# Tuning a minibinder against a plant cupin domain

The target is an (S)-ureidoglycine aminohydrolase cupin domain-containing protein from flowering plants (Mesangiospermae): MATTSTPQPDSSSNLSITVESNPSDSRLSELGIQSWPKWGCPPGKYMLKFEAEETCYLVKGKVKVYPKGSSEYVEFGAGDLVTIPQGLSCTWDVTVSIDKHYKFASSSSS

The starting design is an 83-residue minibinder: QPLYYMGQKRVPVGPDDPVRLRLFDEDDDEVLYAEIPYLDDGTLPESGVEEVTDENGNVIAIVHYQAARDGNTYDIMYYYRRQ

The predicted pose of the binder on its target:
């Protein structure tokens, strides 16, 4: 039983998007995603900057996320649990309409 | 293919009334305005969705709002189409 997680060789501090594919139902229940607000948007290209870290779970969708100034992308879709870091500027190239639950990181005021 | 702007805001429930979202472009022109509507009993809603329309009735923005757990802010997520 090894503690081997394969670290992603990401030399840019702005490319720390994480994707966990098909987390178990018990993990989703423990996170409480059903109480998170829902969000959806049609296919298209979306320019955005993340002012807070976002964790989301996609029920539907397919999207390529291009960090600003990068030709590389992170792709994710239905069944993926995704964390996007605070401060990331990016373009979302949505090819299948998104339907997701999302949560922003708590504010510094409790 | 369409180009949208998307973003998020955290707005205080403060002494200013109403609770509202205002966005401005780089020329200081207001590009989006939305208010969180008070309920009939004078309280603010837990959550909701506002569709912002132009003078012809076309939806130009979608604004989702959710009262934060701290009771002092709203978490707002929005997108709008540049024309």
């Amino acid at each position: 039983m090894a503690t081997t997680s394969t670290p992603q060789p990401d030399s840019s501090s702005n490319l720390s998007i994480t994707v966990e594919s098909n987390p178990s139902d018990s993990r989703l229940s423990e996170l409480g995603i059903q109480s998170w607000p829902k969000w959806g948007c049609p296919p298209g290209k979306y320019m955005l900057k993340f002012e807070a870290e976002e964790t989301c779970y996609l029920v539907k969708g397919k999207v390529k996320v291009y960090p600003k100034g990068s030709s590389e992308y992170v792709e994710f879709g239905a069944g993926d649990l995704v964390t996007i870091p605070q401060g990331l500027s990016c373009t979302w190239d949505v090819t299948v309409s998104i339907d997701k639950h999302y949560k922003f990181a708590s504010s510094s005021s409790s | 293919q369409p180009l949208y702007y998307m973003g998020q805001k955290r707005v205080p429930v403060g002494p200013d009334d109403p609770v509202r979202l205002r966005l401005f472009d780089e020329d200081d022109d207001e590009v989006l305005y939305a208010e969180i509507p008070y309920l009939d009993d004078g309280t603010l809603p837990e959550s909701g969705v506002e569709e912002v329309t132009d003078e012809n009735g076309n939806v130009i923005a979608i604004v989702h709002y959710q009262a934060a757990r701290d009771g002092n802010t709203y978490d707002i997520m929005y997108y709008y189409r540049r024309q």

The binder's first strand pairs, backbone to backbone, with the target strand carrying Lys45 and Met47. Its sixth strand lies against an aromatic patch formed by target Trp39, Tyr46, Tyr102 and Phe104.

All structures and binding effects here come from computation, not experiment. Each variant is compared with the parent sequence, meaning the best design so far.

## 1. M77Q

Binder Met77, in the sixth strand, rests against target Trp39, Tyr102 and Phe104. Is the M77Q variant a stronger binder than the parent sequence? No, it is predicted to be equivalent, so Met77 stays.

Gln77 keeps only Phe104. The binder shifts, its first strand trading backbone hydrogen bonds with target Lys45 for one with Lys49, which may offset the lost packing.

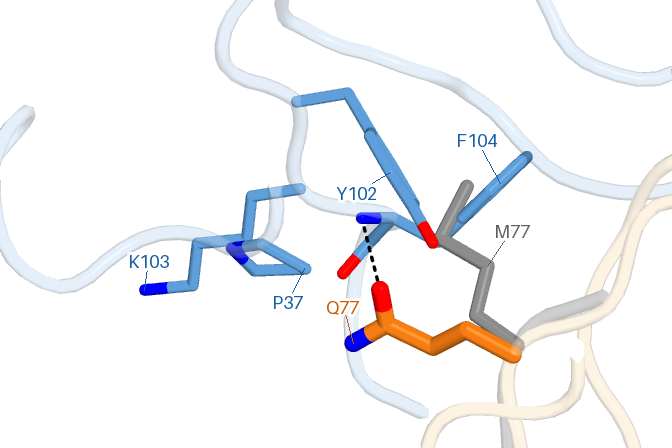
M77Q near target Tyr102 and Phe104, with the old binder laid onto the new pose (old side chain gray, new orange, target residues blue). Dashes in these pictures mark polar contacts in a single prediction; some don't hold up in repeat predictions, and the text doesn't count them.

## 2. L3W

Leu3, in the binder's first strand, lies against target Lys45 and Met47. What happens when the binder carries L3W? Predicted binding deteriorates sharply.

No reliable bound arrangement emerges. Tryptophan may be too bulky to sit beside the paired strands.

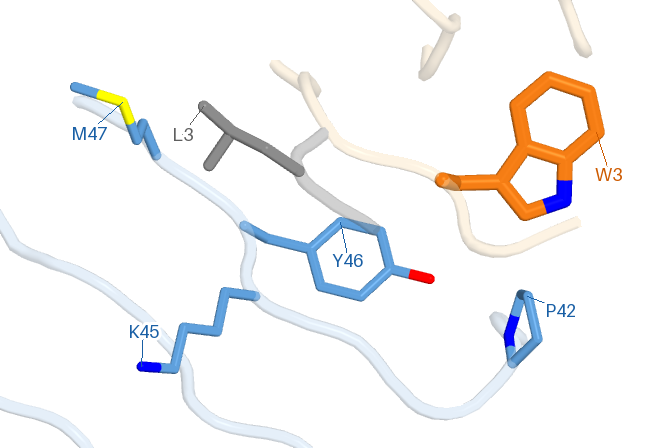
L3W laid onto the parent's pose, near target Lys45 and Met47.

## 3. K9S+R10K

Further along that strand, Lys9 grazes target Glu51 and Arg10 hydrogen-bonds to the backbone of target Ala105. What does K9S+R10K do to binding? It is predicted to weaken it.

The binder's placement becomes uncertain. Losing a positive charge near Glu51 or arginine's reach could matter, but the two effects cannot be separated.

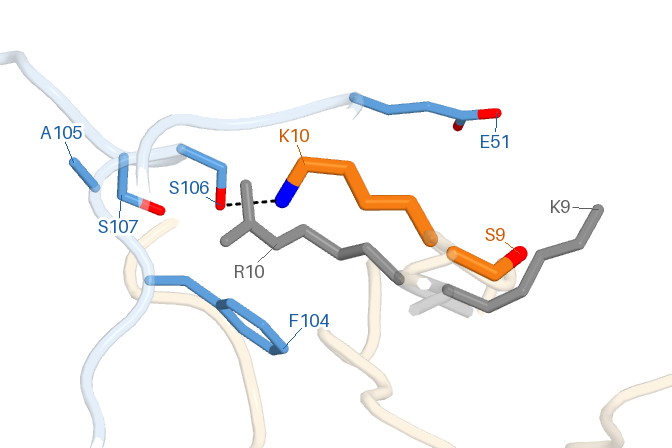
K9S+R10K with target Glu51, Phe104 and Ala105.

## 4. R10Y

Here only binder Arg10, the partner of target Ala105, changes. Were the binder to carry R10Y, how would it fare? Likely far worse than the parent sequence.

No convincing complex is found. A rigid ring may fit poorly where flexible arginine reaches the target's loop.

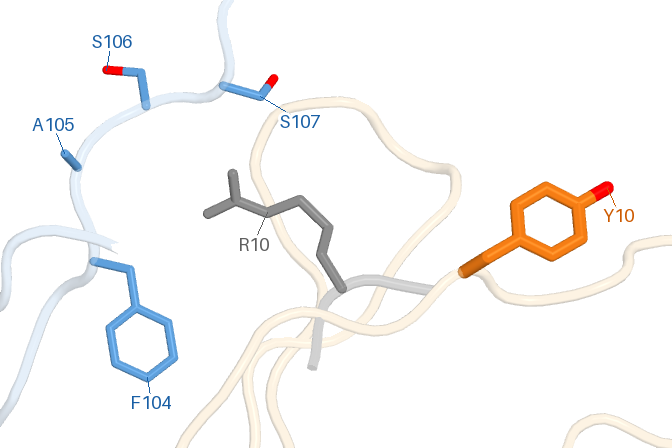
R10Y laid onto the parent's pose, near target Phe104 and Ala105.

## 5. D70S

Asp70, in the binder's fifth strand, has no lasting contact with the target. Does D70S leave affinity intact? No, predicted affinity drops steeply.

The variant has no dependable pose, and the contacts do not explain why.

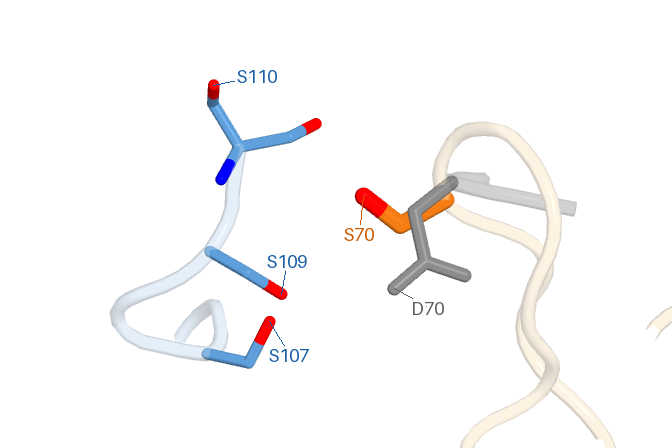
D70S laid onto the parent's pose, with target Ser107, Ser109 and Ser110.

## 6. Y5W

Binder Tyr5, in the first strand, leans on target Met47. Does Y5W undermine what the parent sequence does well? No, it is predicted to build on it, and Y5W is carried forward.

Trp5 still meets Met47, perhaps covering it better with the larger ring. Elsewhere, binder Gln66 replaces His64 against target Trp39, and binder Ala68 reaches target Pro37.

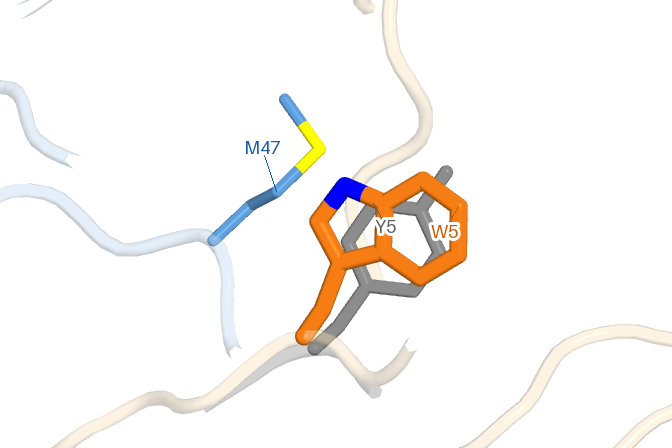
Y5W beside target Met47.

## 7. R10N+D75L

Binder Arg10 and sixth-strand Asp75 both touch target Phe104, and Arg10 still bonds to Ala105. Is R10N+D75L a stronger binder than the parent sequence? No, it is computed to be equivalent and is not kept.

Asn10 makes no persistent contact, and Leu75 only brushes target Pro37 and Tyr102. Arginine's contacts therefore seem dispensable here, although removing Asp75 could be masking a cost.

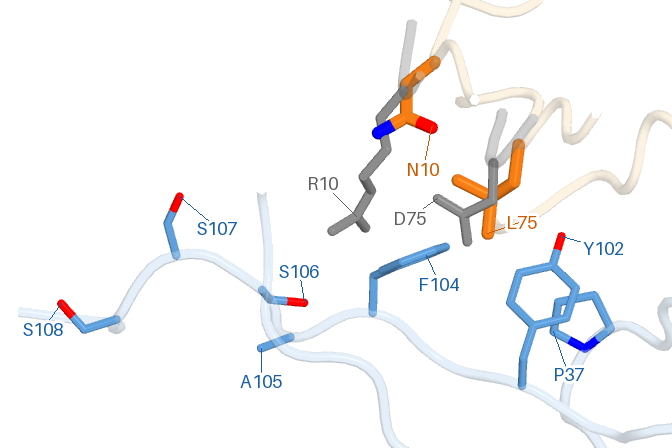
R10N+D75L with target Pro37, Tyr102, Phe104 and Ala105.

## 8. R10F+E26K

Binder Arg10 contacts target Phe104 and Ala105, while Glu26, in a binder loop, has no regular target partner. What happens with R10F+E26K? Binding probably deteriorates badly.

The binder cannot be placed reliably. The echo of R10Y suggests that rings suit position 10 poorly, though the charge reversal may contribute.

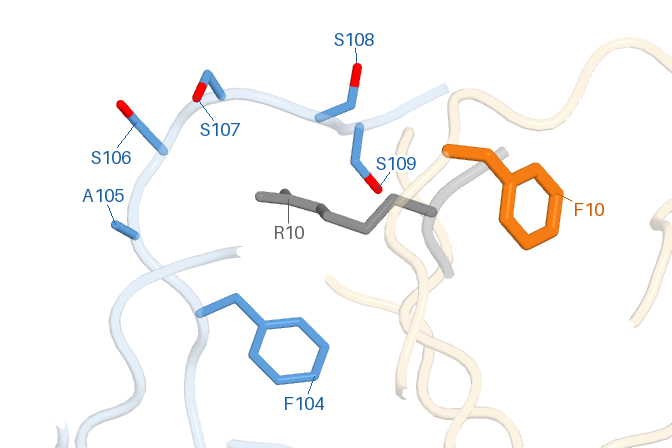
R10F laid onto the parent's pose, near target Phe104 and Ala105.

## 9. M77Q with Trp5 present

Binder Met77 still lies against target Trp39, Tyr102 and Phe104. What does M77Q do to binding now? It greatly weakens predicted binding.

This time no credible pose appears. Polar glutamine is plausibly a poor match for the aromatic patch, and the earlier compensating shift may be unavailable with Trp5. A substitution tolerated in one sequence can be costly in the next.

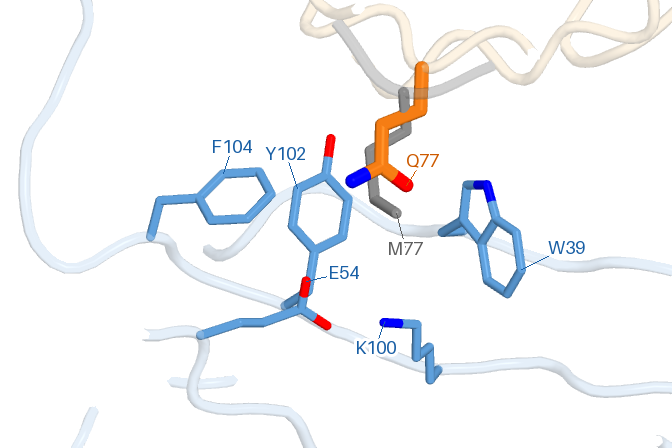
M77Q with target Trp39, Tyr102 and Phe104.

## 10. P2G

Pro2, just before the binder's first strand, shares a backbone hydrogen bond with target Lys45. How would a binder carrying P2G fare? Likely much worse than the parent sequence.

Its bound position is unresolved. Glycine can make the same backbone bond, so the cost may come from losing proline's stiffness.

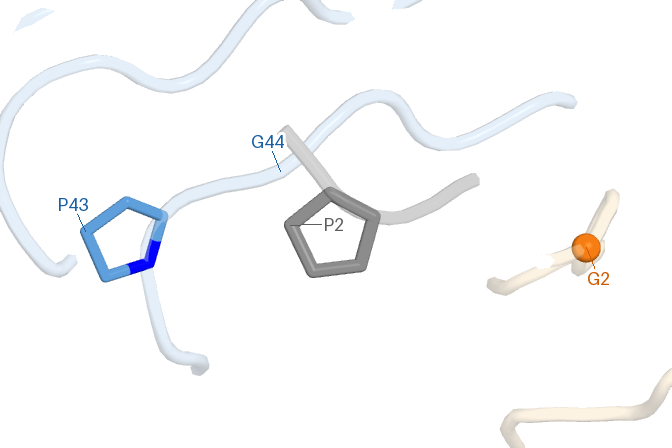
P2G laid onto the parent's pose, near target Pro43 and Gly44.

## 11. F24D+D75S

Phe24, in a binder loop, has no consistent target contact, while binder Asp75 touches target Phe104. Does F24D+D75S leave affinity unchanged? No, predicted affinity actually increases, and both substitutions join the parent sequence.

Asp24 likewise stays unengaged, but Ser75 nestles against target Pro37 and hydrogen-bonds to Tyr102. Binder Gln66 gains a bond to the backbone of target Gly40, while Arg10 loses its bond to target Ala105. A small, neutral hydroxyl may suit the aromatic patch better than a charge, though this variant cannot apportion credit.

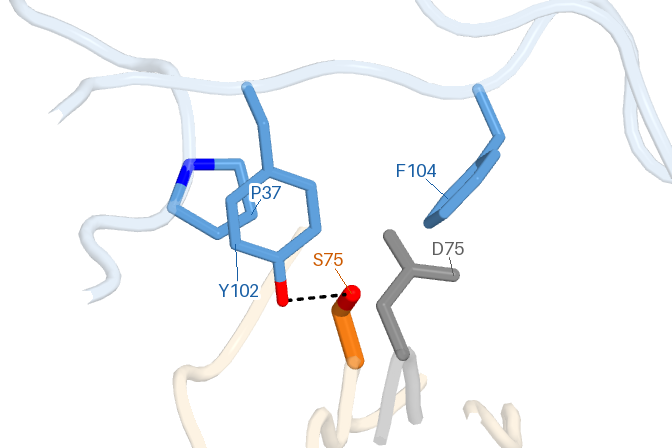
D75S with target Pro37, Tyr102 and Phe104.

## 12. Y79L

Binder Tyr79, in the sixth strand, spans target Trp39, Cys41, Pro42 and Tyr46. Does Y79L undermine what the parent sequence does well? Yes, severely, according to the prediction.

Leu79 retains only Trp39 and Tyr46, and binder Pro2, Gln66 and Ser75 lose hydrogen bonds to the target. Tyrosine's broad ring probably helps seat the whole binder.

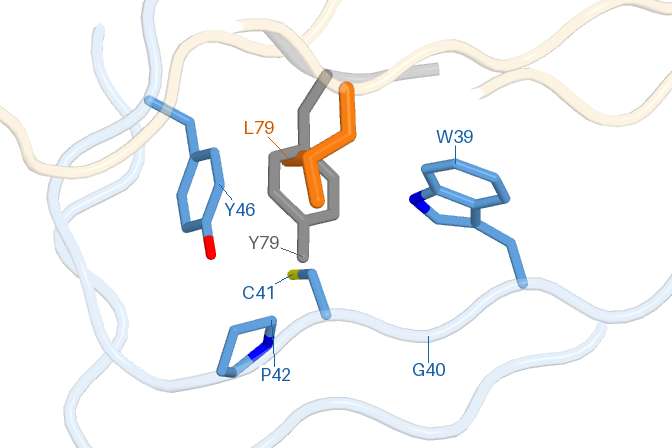
Y79L with target Trp39, Cys41, Pro42 and Tyr46.

## 13. L3R+I76D

Binder Leu3 rests on target Lys45 and Met47, and sixth-strand Ile76 skims target Tyr102. Is L3R+I76D a stronger binder than the parent sequence? No, it is predicted to be far weaker.

No trustworthy complex results. Arginine may repel Lys45, and aspartate may destabilize the binder's strand; either could be responsible.

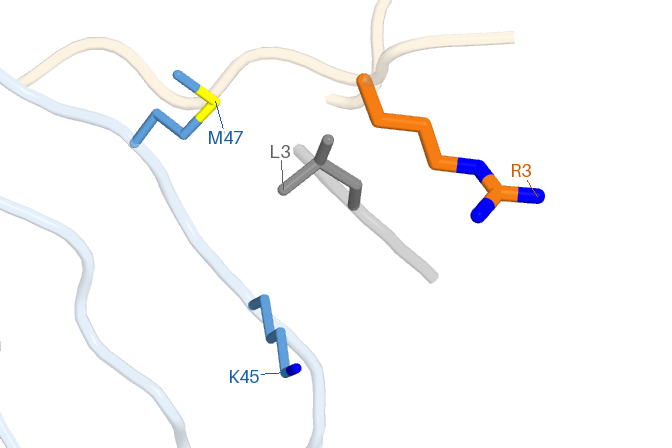
L3R laid onto the parent's pose, near target Lys45 and Met47.

## 14. S75D

Binder Ser75 touches target Pro37 and bonds to Tyr102. What happens when S75D restores the original aspartate? Binding probably deteriorates.

Asp75 merely grazes target Phe104, and binder Gln66 loses its bond to target Gly40. Because Asp24 remains, this reversal isolates a benefit from serine, plausibly its small size and lack of charge.

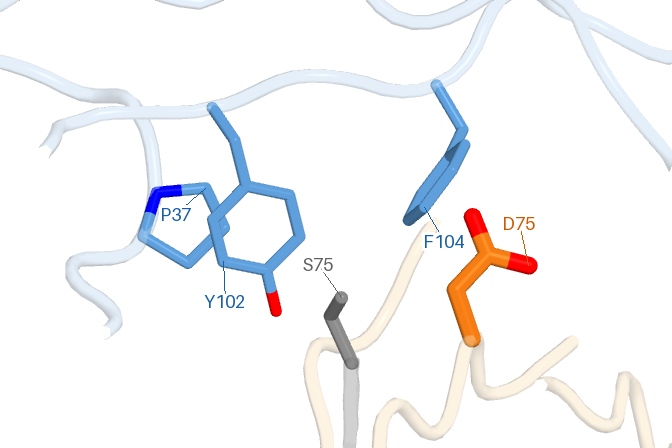
S75D with target Pro37, Tyr102 and Phe104.

## 15. Q8N

Gln8, in the binder's first strand, sits against target Phe104. What does Q8N do to binding? It strengthens predicted binding and is carried forward.

Asn8 fits against target Phe50, Ala52 and Phe104, and hydrogen-bonds to Glu54 and the backbones of Glu51 and Ala52. Binder Trp5 gains contact with target Lys49, while Met6 pairs with that residue's backbone and touches target Phe50. The shorter side chain seems to let the strands zip further together, outweighing hydrogen bonds lost by binder Gln66 and Ser75.

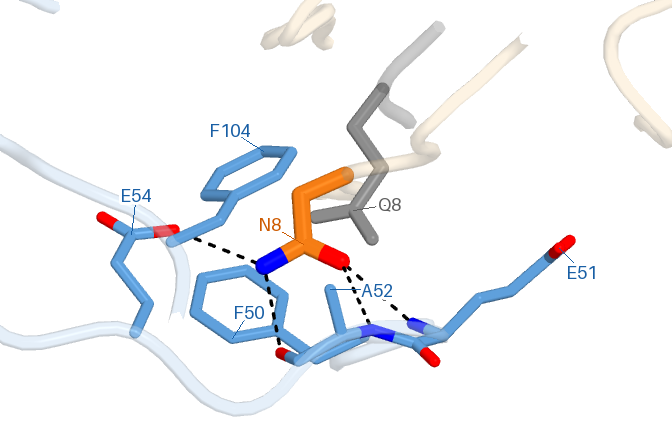
Q8N with target Phe50, Glu51, Ala52, Glu54 and Phe104.

## 16. L3Y

Binder Leu3 still lies against target Lys45 and Met47. Were the binder to carry L3Y, how would it fare? Likely far worse than the parent sequence.

The variant finds no well-defined pose. As with tryptophan and arginine, the replacement may be too large or too polar for leucine's place.

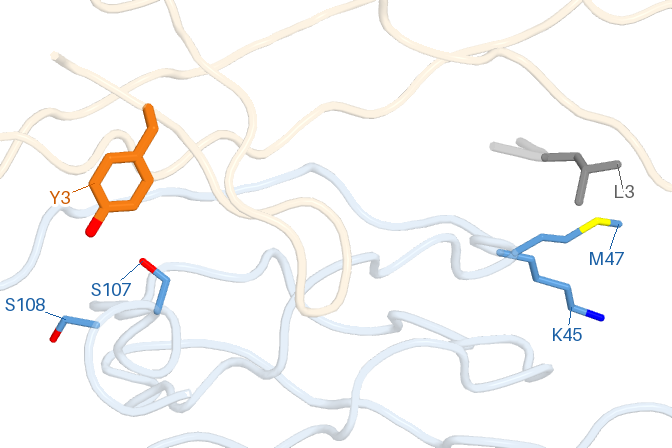
L3Y laid onto the parent's pose, near target Lys45 and Met47.

## What this target wants

The best design carries Y5W+Q8N+F24D+D75S and is predicted to bind far better than the start, with a confidently modelled interface: QPLYWMGNKRVPVGPDDPVRLRLDDEDDDEVLYAEIPYLDDGTLPESGVEEVTDENGNVIAIVHYQAARDGNTYSIMYYYRRQ

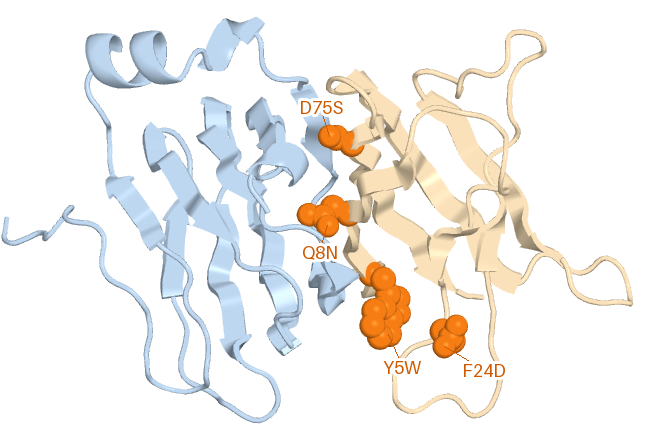
The final complex, with the target pale blue, the binder pale orange and side chains that differ from the start as orange spheres.

The predictions favor a first strand that pairs along the target from Lys45 to Glu51. On the binder, that means compact, hydrophobic Leu3, a large ring at Trp5 over target Met47, and a short amide at Asn8. Binder Met6, never varied, reaches into the target's aromatic residues.

Across the aromatic patch, they favor flexible, nonpolar Met77, broad Tyr79 and small, neutral Ser75 on the binder, supported by Gln66 and Ala68. The backbone of binder Asp24 ultimately bonds to target Lys49, but that substitution is never tested alone.

The predictions argue against bulky replacements at binder position 3, rings at 10, aspartate at 75, glutamine at 77 once Trp5 is present, and leucine at 79. They also favor keeping Pro2 and Asp70, whose side chains seem to matter more than their contacts suggest.